A nanobody on the acidic, leucine-lined helices of an HPt domain

The binder covers a helical face of the target, where a strip of leucines runs between clusters of aspartate and glutamate, with a histidine, serines and an asparagine along one edge. The target is a histidine-containing phosphotransfer (HPt) domain protein from Rhodobacterales; such domains relay phosphate groups in bacterial signalling. Nothing here was measured in a laboratory: the structures, the contacts and the effects of each change all come from a structure prediction model.

Target sequence: MEDDQIDRGALRKLLALLGNDPAELEDLLSDYYQDAPDLAQRIVDSAARGDVEALRIASHSLKSNARDFGALRLSDLCADLEKECRAGSPRDPQQAAQAIRLAEETARQALSEIEISGLSAESGD

Starting nanobody sequence: QVKLQQSGGGLVQPGGSLRLSCAASESDIRLLRGGWYRQAPGNQRELVATISGSGRTKYADSVKGRFTISRDNAKNTVYLQMNNLEPGDTAVYYCNLLIKSELHIIEEYWGQGTQVTVSS

The predicted pose of the binder on its target:
């Protein structure tokens, strides 16, 4: 329940940045549903082939995208892997990549259950 | 890293026109929202005009009918056409862009500011 919850504050912030237009947020969510699984797969593939720079870039991208949509656990996992890649020696990149893939699936499901109309009334300040 | 470059502005007589531009430095980005804000000395920054990702525009009442916001996605540039300028339009104008990069990173950027002065 709370372990898989989406940070609604992040979604309200994104909605506000979009001018408080729910249709614009729905369009961005549609992009996220395509982008996030692709980024997670790039992390898996880069980890498998030992490409530390590609792994760093994909981890950075998913970290940022996940944080914007309130998927904070996913973002934290990506941040940890990105940090190890910047240091040049990720400890167990394939295990980290599999944790990220699972976290991405969980976050995507949780996001799909958020009612966007319920966000705008509180963030319209 | 994306940078915004504003251009246009300057000194103009009342009733004159100016066109402000705000260009993003990278070519492979998607504009999610564009906006122009202005700030006169001693005042708070105020919204002038916005354009959404789908092209929907909004204007402050004080500029409606005189100013037009537009964009050119091929150039990653947002414009503010300002017609029939009044002394009350004197301010520093700031562009604000919400951008999605090719790395799927969503960030908000502010331009450096452009002075517009309307005086006889």

Residues are numbered sequentially along each chain. In the starting model, the binder's CDR1 placed R30 in a salt bridge with target D31, L32 against L28, and R33 against L18 and G19. In CDR2, S52 and S54 hydrogen-bonded to E24, and R56 paired with D21. CDR3 supplied the rest, from L98 to E108. Each round below changed the working design, meaning the best one so far.

Round 1 combined S54→M in CDR2 with L98→E in CDR3. S54 had hydrogen-bonded to target E24, and L98 had packed on L17 and L18. The pair was predicted to impair binding badly, and the working design stayed as it was. The model gave no reliable placement for either new residue. A likely reason is polarity: methionine cannot replace serine's hydrogen bond, and glutamate puts a charge where leucine met leucines.

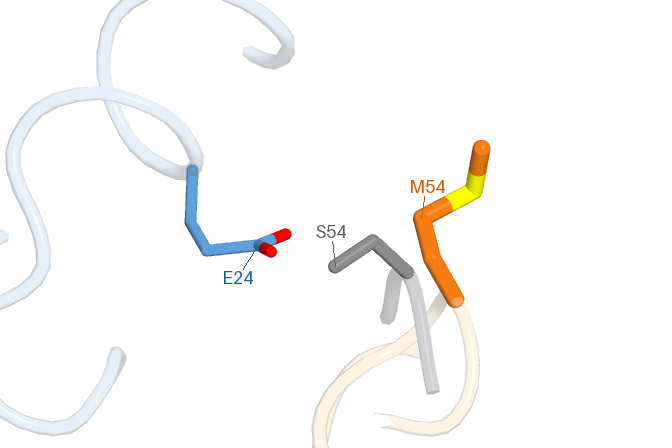
S54→M, with the old side chain in gray, the new one in orange and target E24 in blue, the variant being laid onto the earlier design's pose. The close-ups each come from a single predicted structure, whose polar contacts are dashed; the text counts only contacts that most of the models share.

Round 2 made two CDR3 substitutions, I106→K and E108→Y. I106 had only grazed L14, L28, N65, D68 and F69, while E108 had packed on L17. The calculation strongly disfavored the pair, so neither was kept. The binder shifted on the target; K106 formed salt bridges with D31 and D35 and hydrogen bonds around N65, and Y108 still packed on L17. These gains do not explain the result, though contacts from L32 to L28 and from L98 to L17 were lost.

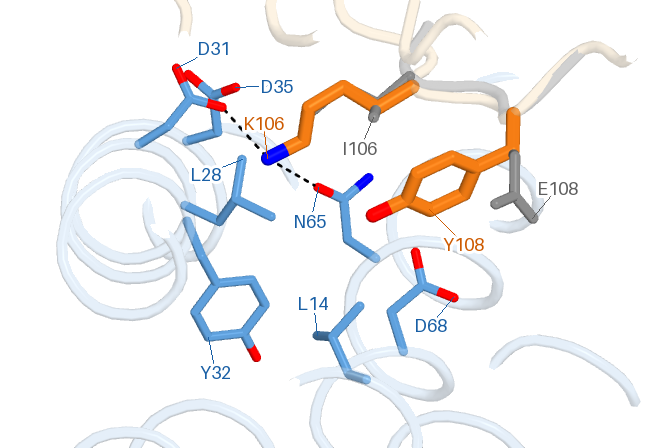
I106→K and E108→Y near target L14, L28, D31, D35, N65 and D68, with the old binder laid onto the new pose.

Round 3 paired R33→Y in CDR1 with I106→T in CDR3. R33 had packed on L18 and G19, and I106 had its light contacts around L14 and L28. Together they were expected to hurt binding by a large margin, and the working design was unchanged. No dependable contacts were modelled for either residue. Threonine's smaller, more polar side chain may suit the leucines less well, but the round cannot separate the two effects.

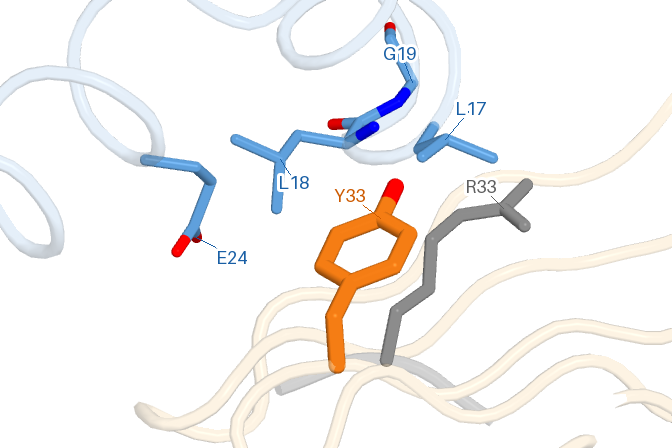
R33→Y beside target L17, L18, G19 and E24.

Round 4 introduced three phenylalanines: L32→F, L98→F and E108→F. The old residues had packed on L28, on L17 and L18, and on L17, respectively. The trio was predicted to be far worse and was dropped. All three rings still found hydrophobic neighbors, with F32 also reaching D31, but S52 lost its packing on E24. Perhaps the added bulk disturbed the fit.

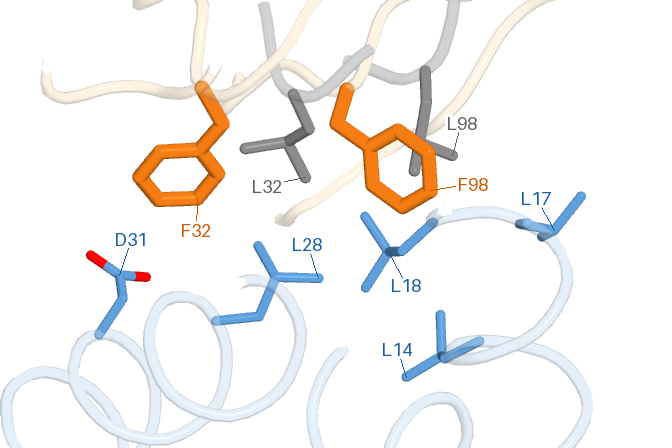
L32→F and L98→F around target L14, L17, L18, L28 and D31.

Round 5 combined S54→N, K100→Y and I106→Y. S54 had hydrogen-bonded to E24, K100 had formed salt bridges with D31 and D35, and I106 had lightly touched its mixed surroundings. Binding was predicted to suffer greatly, leaving the working design in place. The model was unsure where all three new residues sat. Losing lysine's positive charge opposite two aspartates is a probable part of the cost.

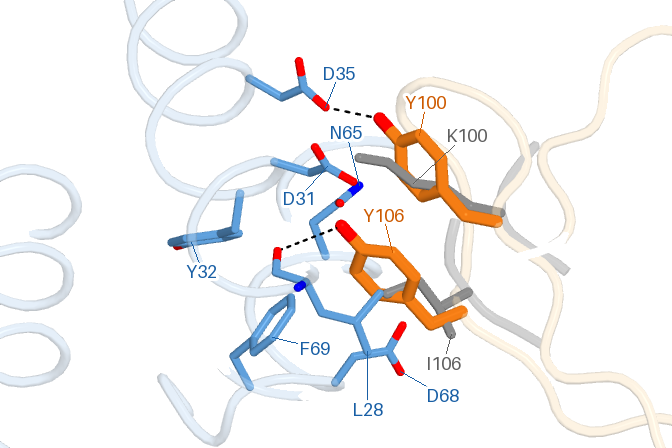
K100→Y and I106→Y near target L28, D31, D35, N65 and D68.

Round 6 tried two conservative changes, R33→K and S52→N. R33 had packed on L18 and G19; S52 had both hydrogen-bonded to and packed on E24. Even so, the calculation disfavored them heavily, and they were not carried forward. K33 kept L18 but lost G19, while N52 kept both of its E24 contacts. That small loss hardly accounts for so large a drop.

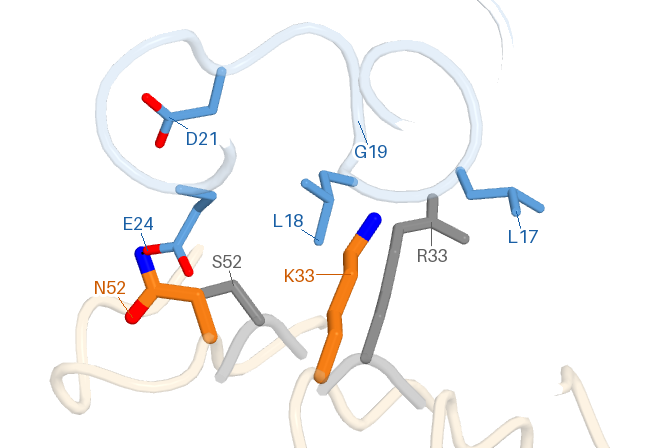
R33→K and S52→N near target L18, G19, D21 and E24.

Round 7 joined K100→N with I106→K, removing one lysine and adding another nearby. K100 had bridged D31 and D35; I106 had sat lightly among L14, L28 and their neighbors. The exchange was predicted to impair binding severely, and the working design stood. Neither residue was placed with confidence. It seems that a positive charge at 106 did not make up for the one lost at 100.

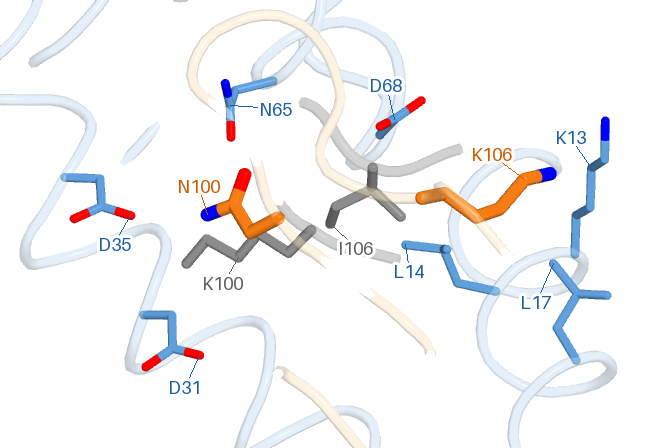
K100→N and I106→K near target L14, D31, D35, N65 and D68.

Round 8 changed K100→H and H104→I. K100 had its salt bridges to D31 and D35, and H104 had hydrogen-bonded to D35, packed on D35 and L39, and made a backbone hydrogen bond to N65. The pair was expected to hurt badly and was rejected. H100 merely brushed N65, I104 held no lasting contact, and E108 came away from L17. Isoleucine has no polar group to offer D35, which probably contributed.

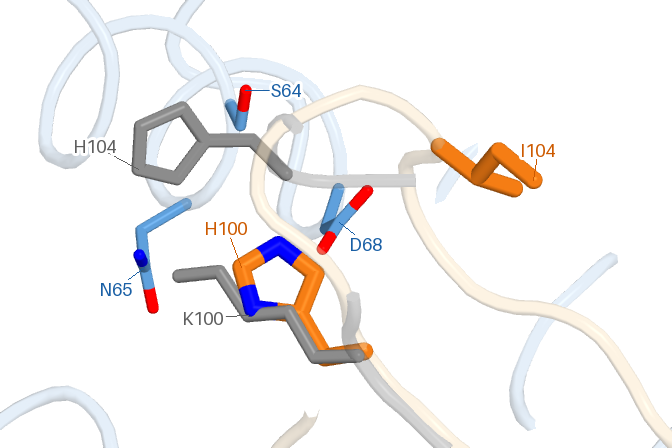
K100→H and H104→I near target S64, N65 and D68, with the old binder laid onto the new pose.

Round 9 brought L103→M and I106→P. L103 had contributed a backbone hydrogen bond to S61, and I106 its slight contacts near L14 and L28. The model predicted far weaker binding, so both were discarded. It offered no trustworthy position for either residue. Proline's rigidity may have disturbed the loop, although the contacts cannot show this.

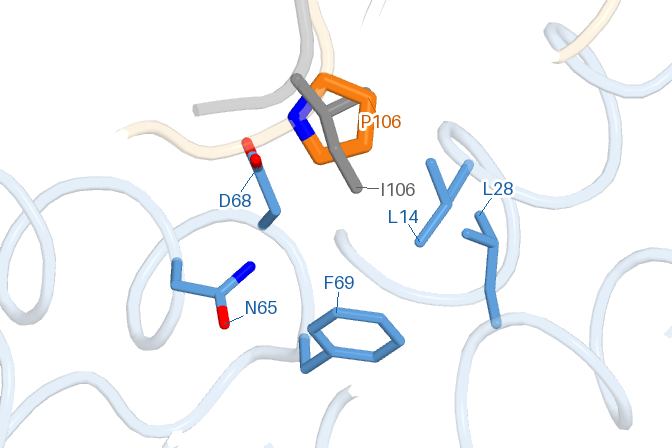
I106→P near target L14, L28, N65, D68 and F69, the variant being laid onto the earlier design's pose.

Round 10 placed two tyrosines, R33→Y and H104→Y. R33 had packed on L18 and G19; H104 had held D35, L39 and N65. The combination was predicted to improve binding and became the working design. Y33 packed on L18 and E24. Y104 packed on D35, L39, R42 and S61, hydrogen-bonded to R42 and kept the backbone bond to N65. Its larger aromatic surface plausibly helped, but Y33 changed at the same time. R30 now bridged D35, and S52 lost its packing on E24.

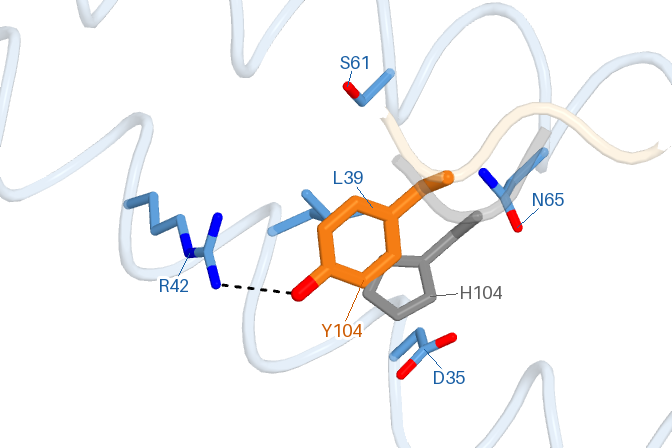
H104→Y among target D35, L39, R42, S61 and N65.

Round 11 altered neighboring CDR3 positions with E102→P and L103→D. E102 had no steady contact, while L103 still gave its backbone hydrogen bond to S61. This pair was predicted to impair binding, and the working design was retained. D103 packed on H60 and P102 grazed S61, but Y104 lost R42 and its backbone bond to N65. That loss may explain the setback, without showing which substitution caused it.

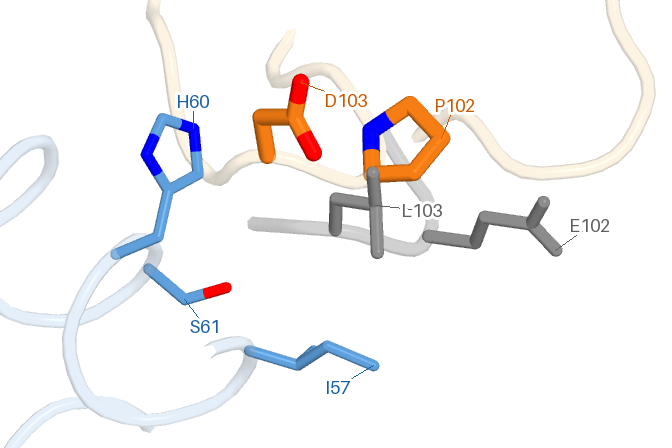
E102→P and L103→D near target I57, H60 and S61.

Round 12 applied G53→A and R56→K in CDR2. G53 made no steady contact; R56 now formed salt bridges with E24 and D27. The calculation disfavored the change, and it was set aside. K56 kept D27 but not E24, S52 lost a hydrogen bond to D27, and R30 and L32 no longer packed on D31. Fewer contacts with the acidic patch fit the poorer result.

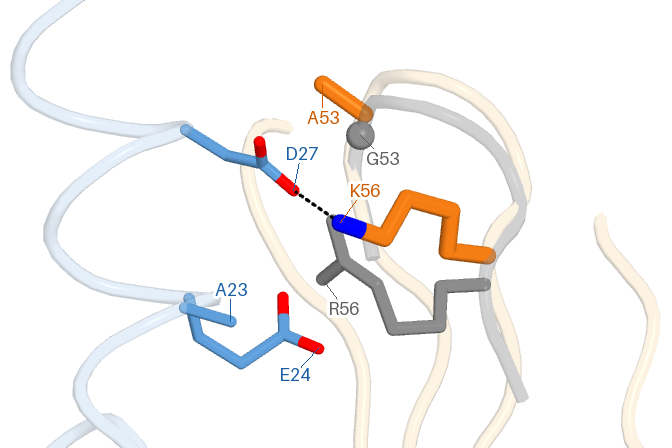
G53→A and R56→K near target A23, E24 and D27.

Round 13 replaced S52→I and R56→M, also in CDR2. S52 had hydrogen-bonded to D27, and R56 had bridged E24 and D27. A large loss of binding was predicted, and the working design did not change. The new residues had no settled placement. Two uncharged, nonpolar side chains facing acids are a likely poor match.

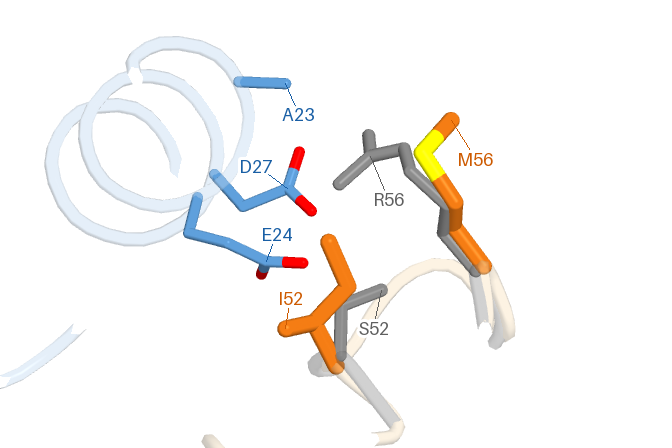
S52→I and R56→M near target A23, E24 and D27, the variant being laid onto the earlier design's pose.

Round 14 made three CDR3 substitutions: L98→V, L103→D and I105→S. L98 had packed on L28, L103 had made its backbone bond to S61, and I105 had lightly touched H60 and S64. The set was favored by the calculation and became the new working design. V98 packed on L17, D103 hydrogen-bonded to and packed on H60, and S105 grazed S64 and D68. S52 regained E24, though R30 lost D31 and D35. An acid beside a histidine is a reasonable polar match, but the credit belongs to the set.

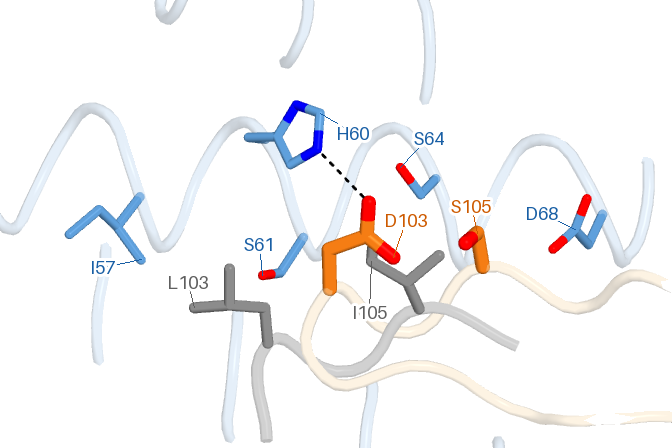
L103→D and I105→S near target H60, S61, S64 and D68.

Round 15 combined K100→R, S105→N and I106→Y. K100 had bridged D35, S105 had brushed S64 and D68, and I106 now packed on L14 and L28 with a backbone hydrogen bond to D68. Binding was predicted to fall sharply, so the trio was not adopted. R100 hydrogen-bonded to N65 instead of pairing with D35. Y106 kept L14 and L28, yet D103 lost its packing on H60 and Y104 its packing on D35. The larger side chains may have crowded the loop.

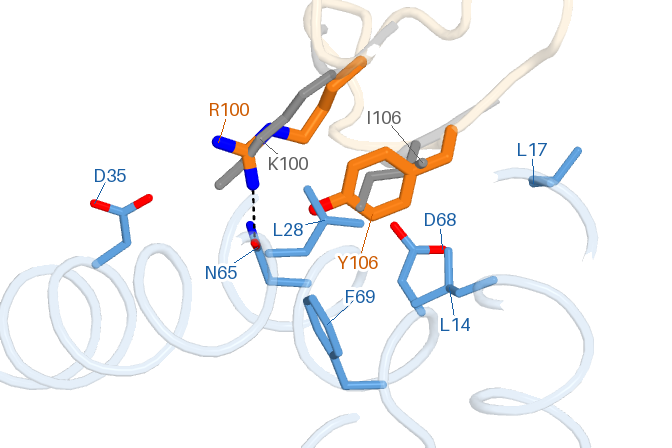
K100→R and I106→Y near target L14, L28, D35, N65 and D68.

Round 16 spread Y33→P, R56→F and E108→Q across the three CDRs. Y33 had packed on L18 and G19, R56 had bridged D21 and E24, and E108 had packed on L17. The trio was expected to hurt, and the working design remained. P33 kept only L18, F56 had no steady contact, and Q108 still packed on L17. Losing the positive charge at 56 is a sensible partial explanation, even with R30 gaining a bridge to D27.

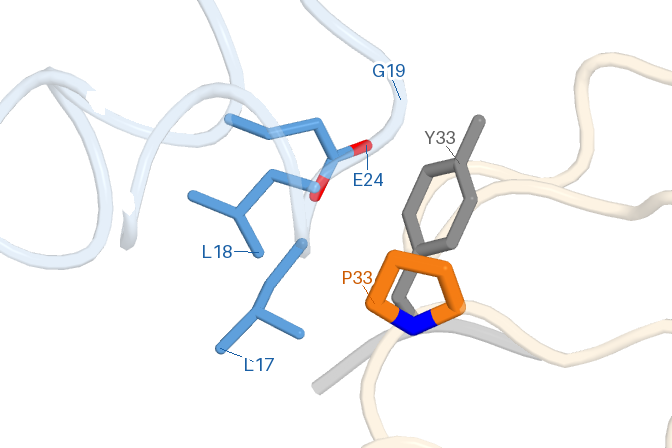
Y33→P near target L17, L18, G19 and E24.

Round 17 made R56→K and K58→N in CDR2. R56 had bridged D21 and E24, and K58 had lightly touched G19 and D21. The pair was predicted to improve binding and was carried forward. K56 kept its salt bridge to D21 but not E24, and N58 made no steady contact. The contacts do not explain the gain.

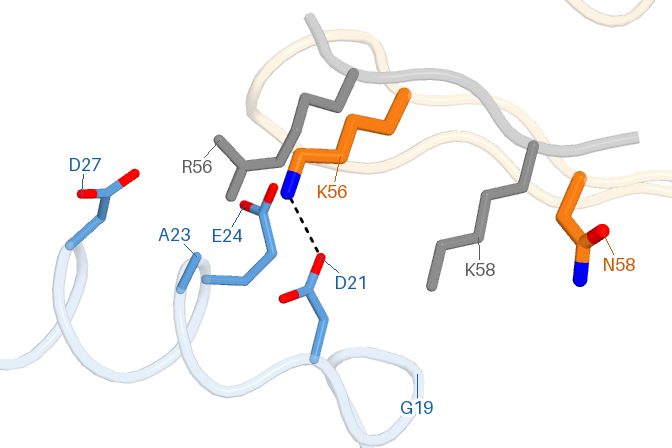
R56→K and K58→N near target G19, D21, E24 and D27.

That last design was the best overall, predicted to be far better than the start, with a confidently modelled interface. It carries R33→Y, R56→K, K58→N, L98→V, L103→D, H104→Y and I105→S.

Final nanobody sequence: QVKLQQSGGGLVQPGGSLRLSCAASESDIRLLYGGWYRQAPGNQRELVATISGSGKTNYADSVKGRFTISRDNAKNTVYLQMNNLEPGDTAVYYCNLVIKSEDYSIEEYWGQGTQVTVSS

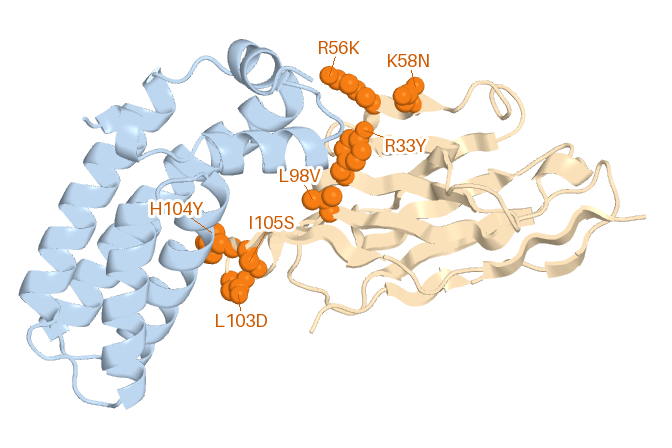
The whole final complex, with the target in pale blue, the binder in pale orange and the side chains that differ from the start as orange spheres.

The predictions favor a binder that answers this target's acids with positive charge and its leucines with compact hydrophobic residues. Lysine at 100 faces D35, and every replacement tried, even arginine, came in a losing set. Position 56 wants a positive charge near D21; lysine appeared in both a losing and a winning pair, so its partners or the background matter. Serines at 52 and 54 suit E24, and no substitute at either was favored. Isoleucine at 106 fits between L14 and L28; lysine, threonine, tyrosine and proline there all belonged to rejected sets. Leucine at 32 is best kept, and at 98 valine was accepted within a set, whereas glutamate and phenylalanine were not. Tyrosine at 104 covers D35, L39, S61 and N65, and tyrosine at 33 meets L18 and G19, though it also failed once alongside I106→T. Aspartate at 103 can engage H60, but it lost in one combination and won in another. Glutamate at 108 is worth leaving alone, for reasons the contacts do not reveal. The things to avoid are nonpolar residues facing the acids, charge or extra bulk among the leucines, and firm conclusions about any single substitution, since every round changed at least two.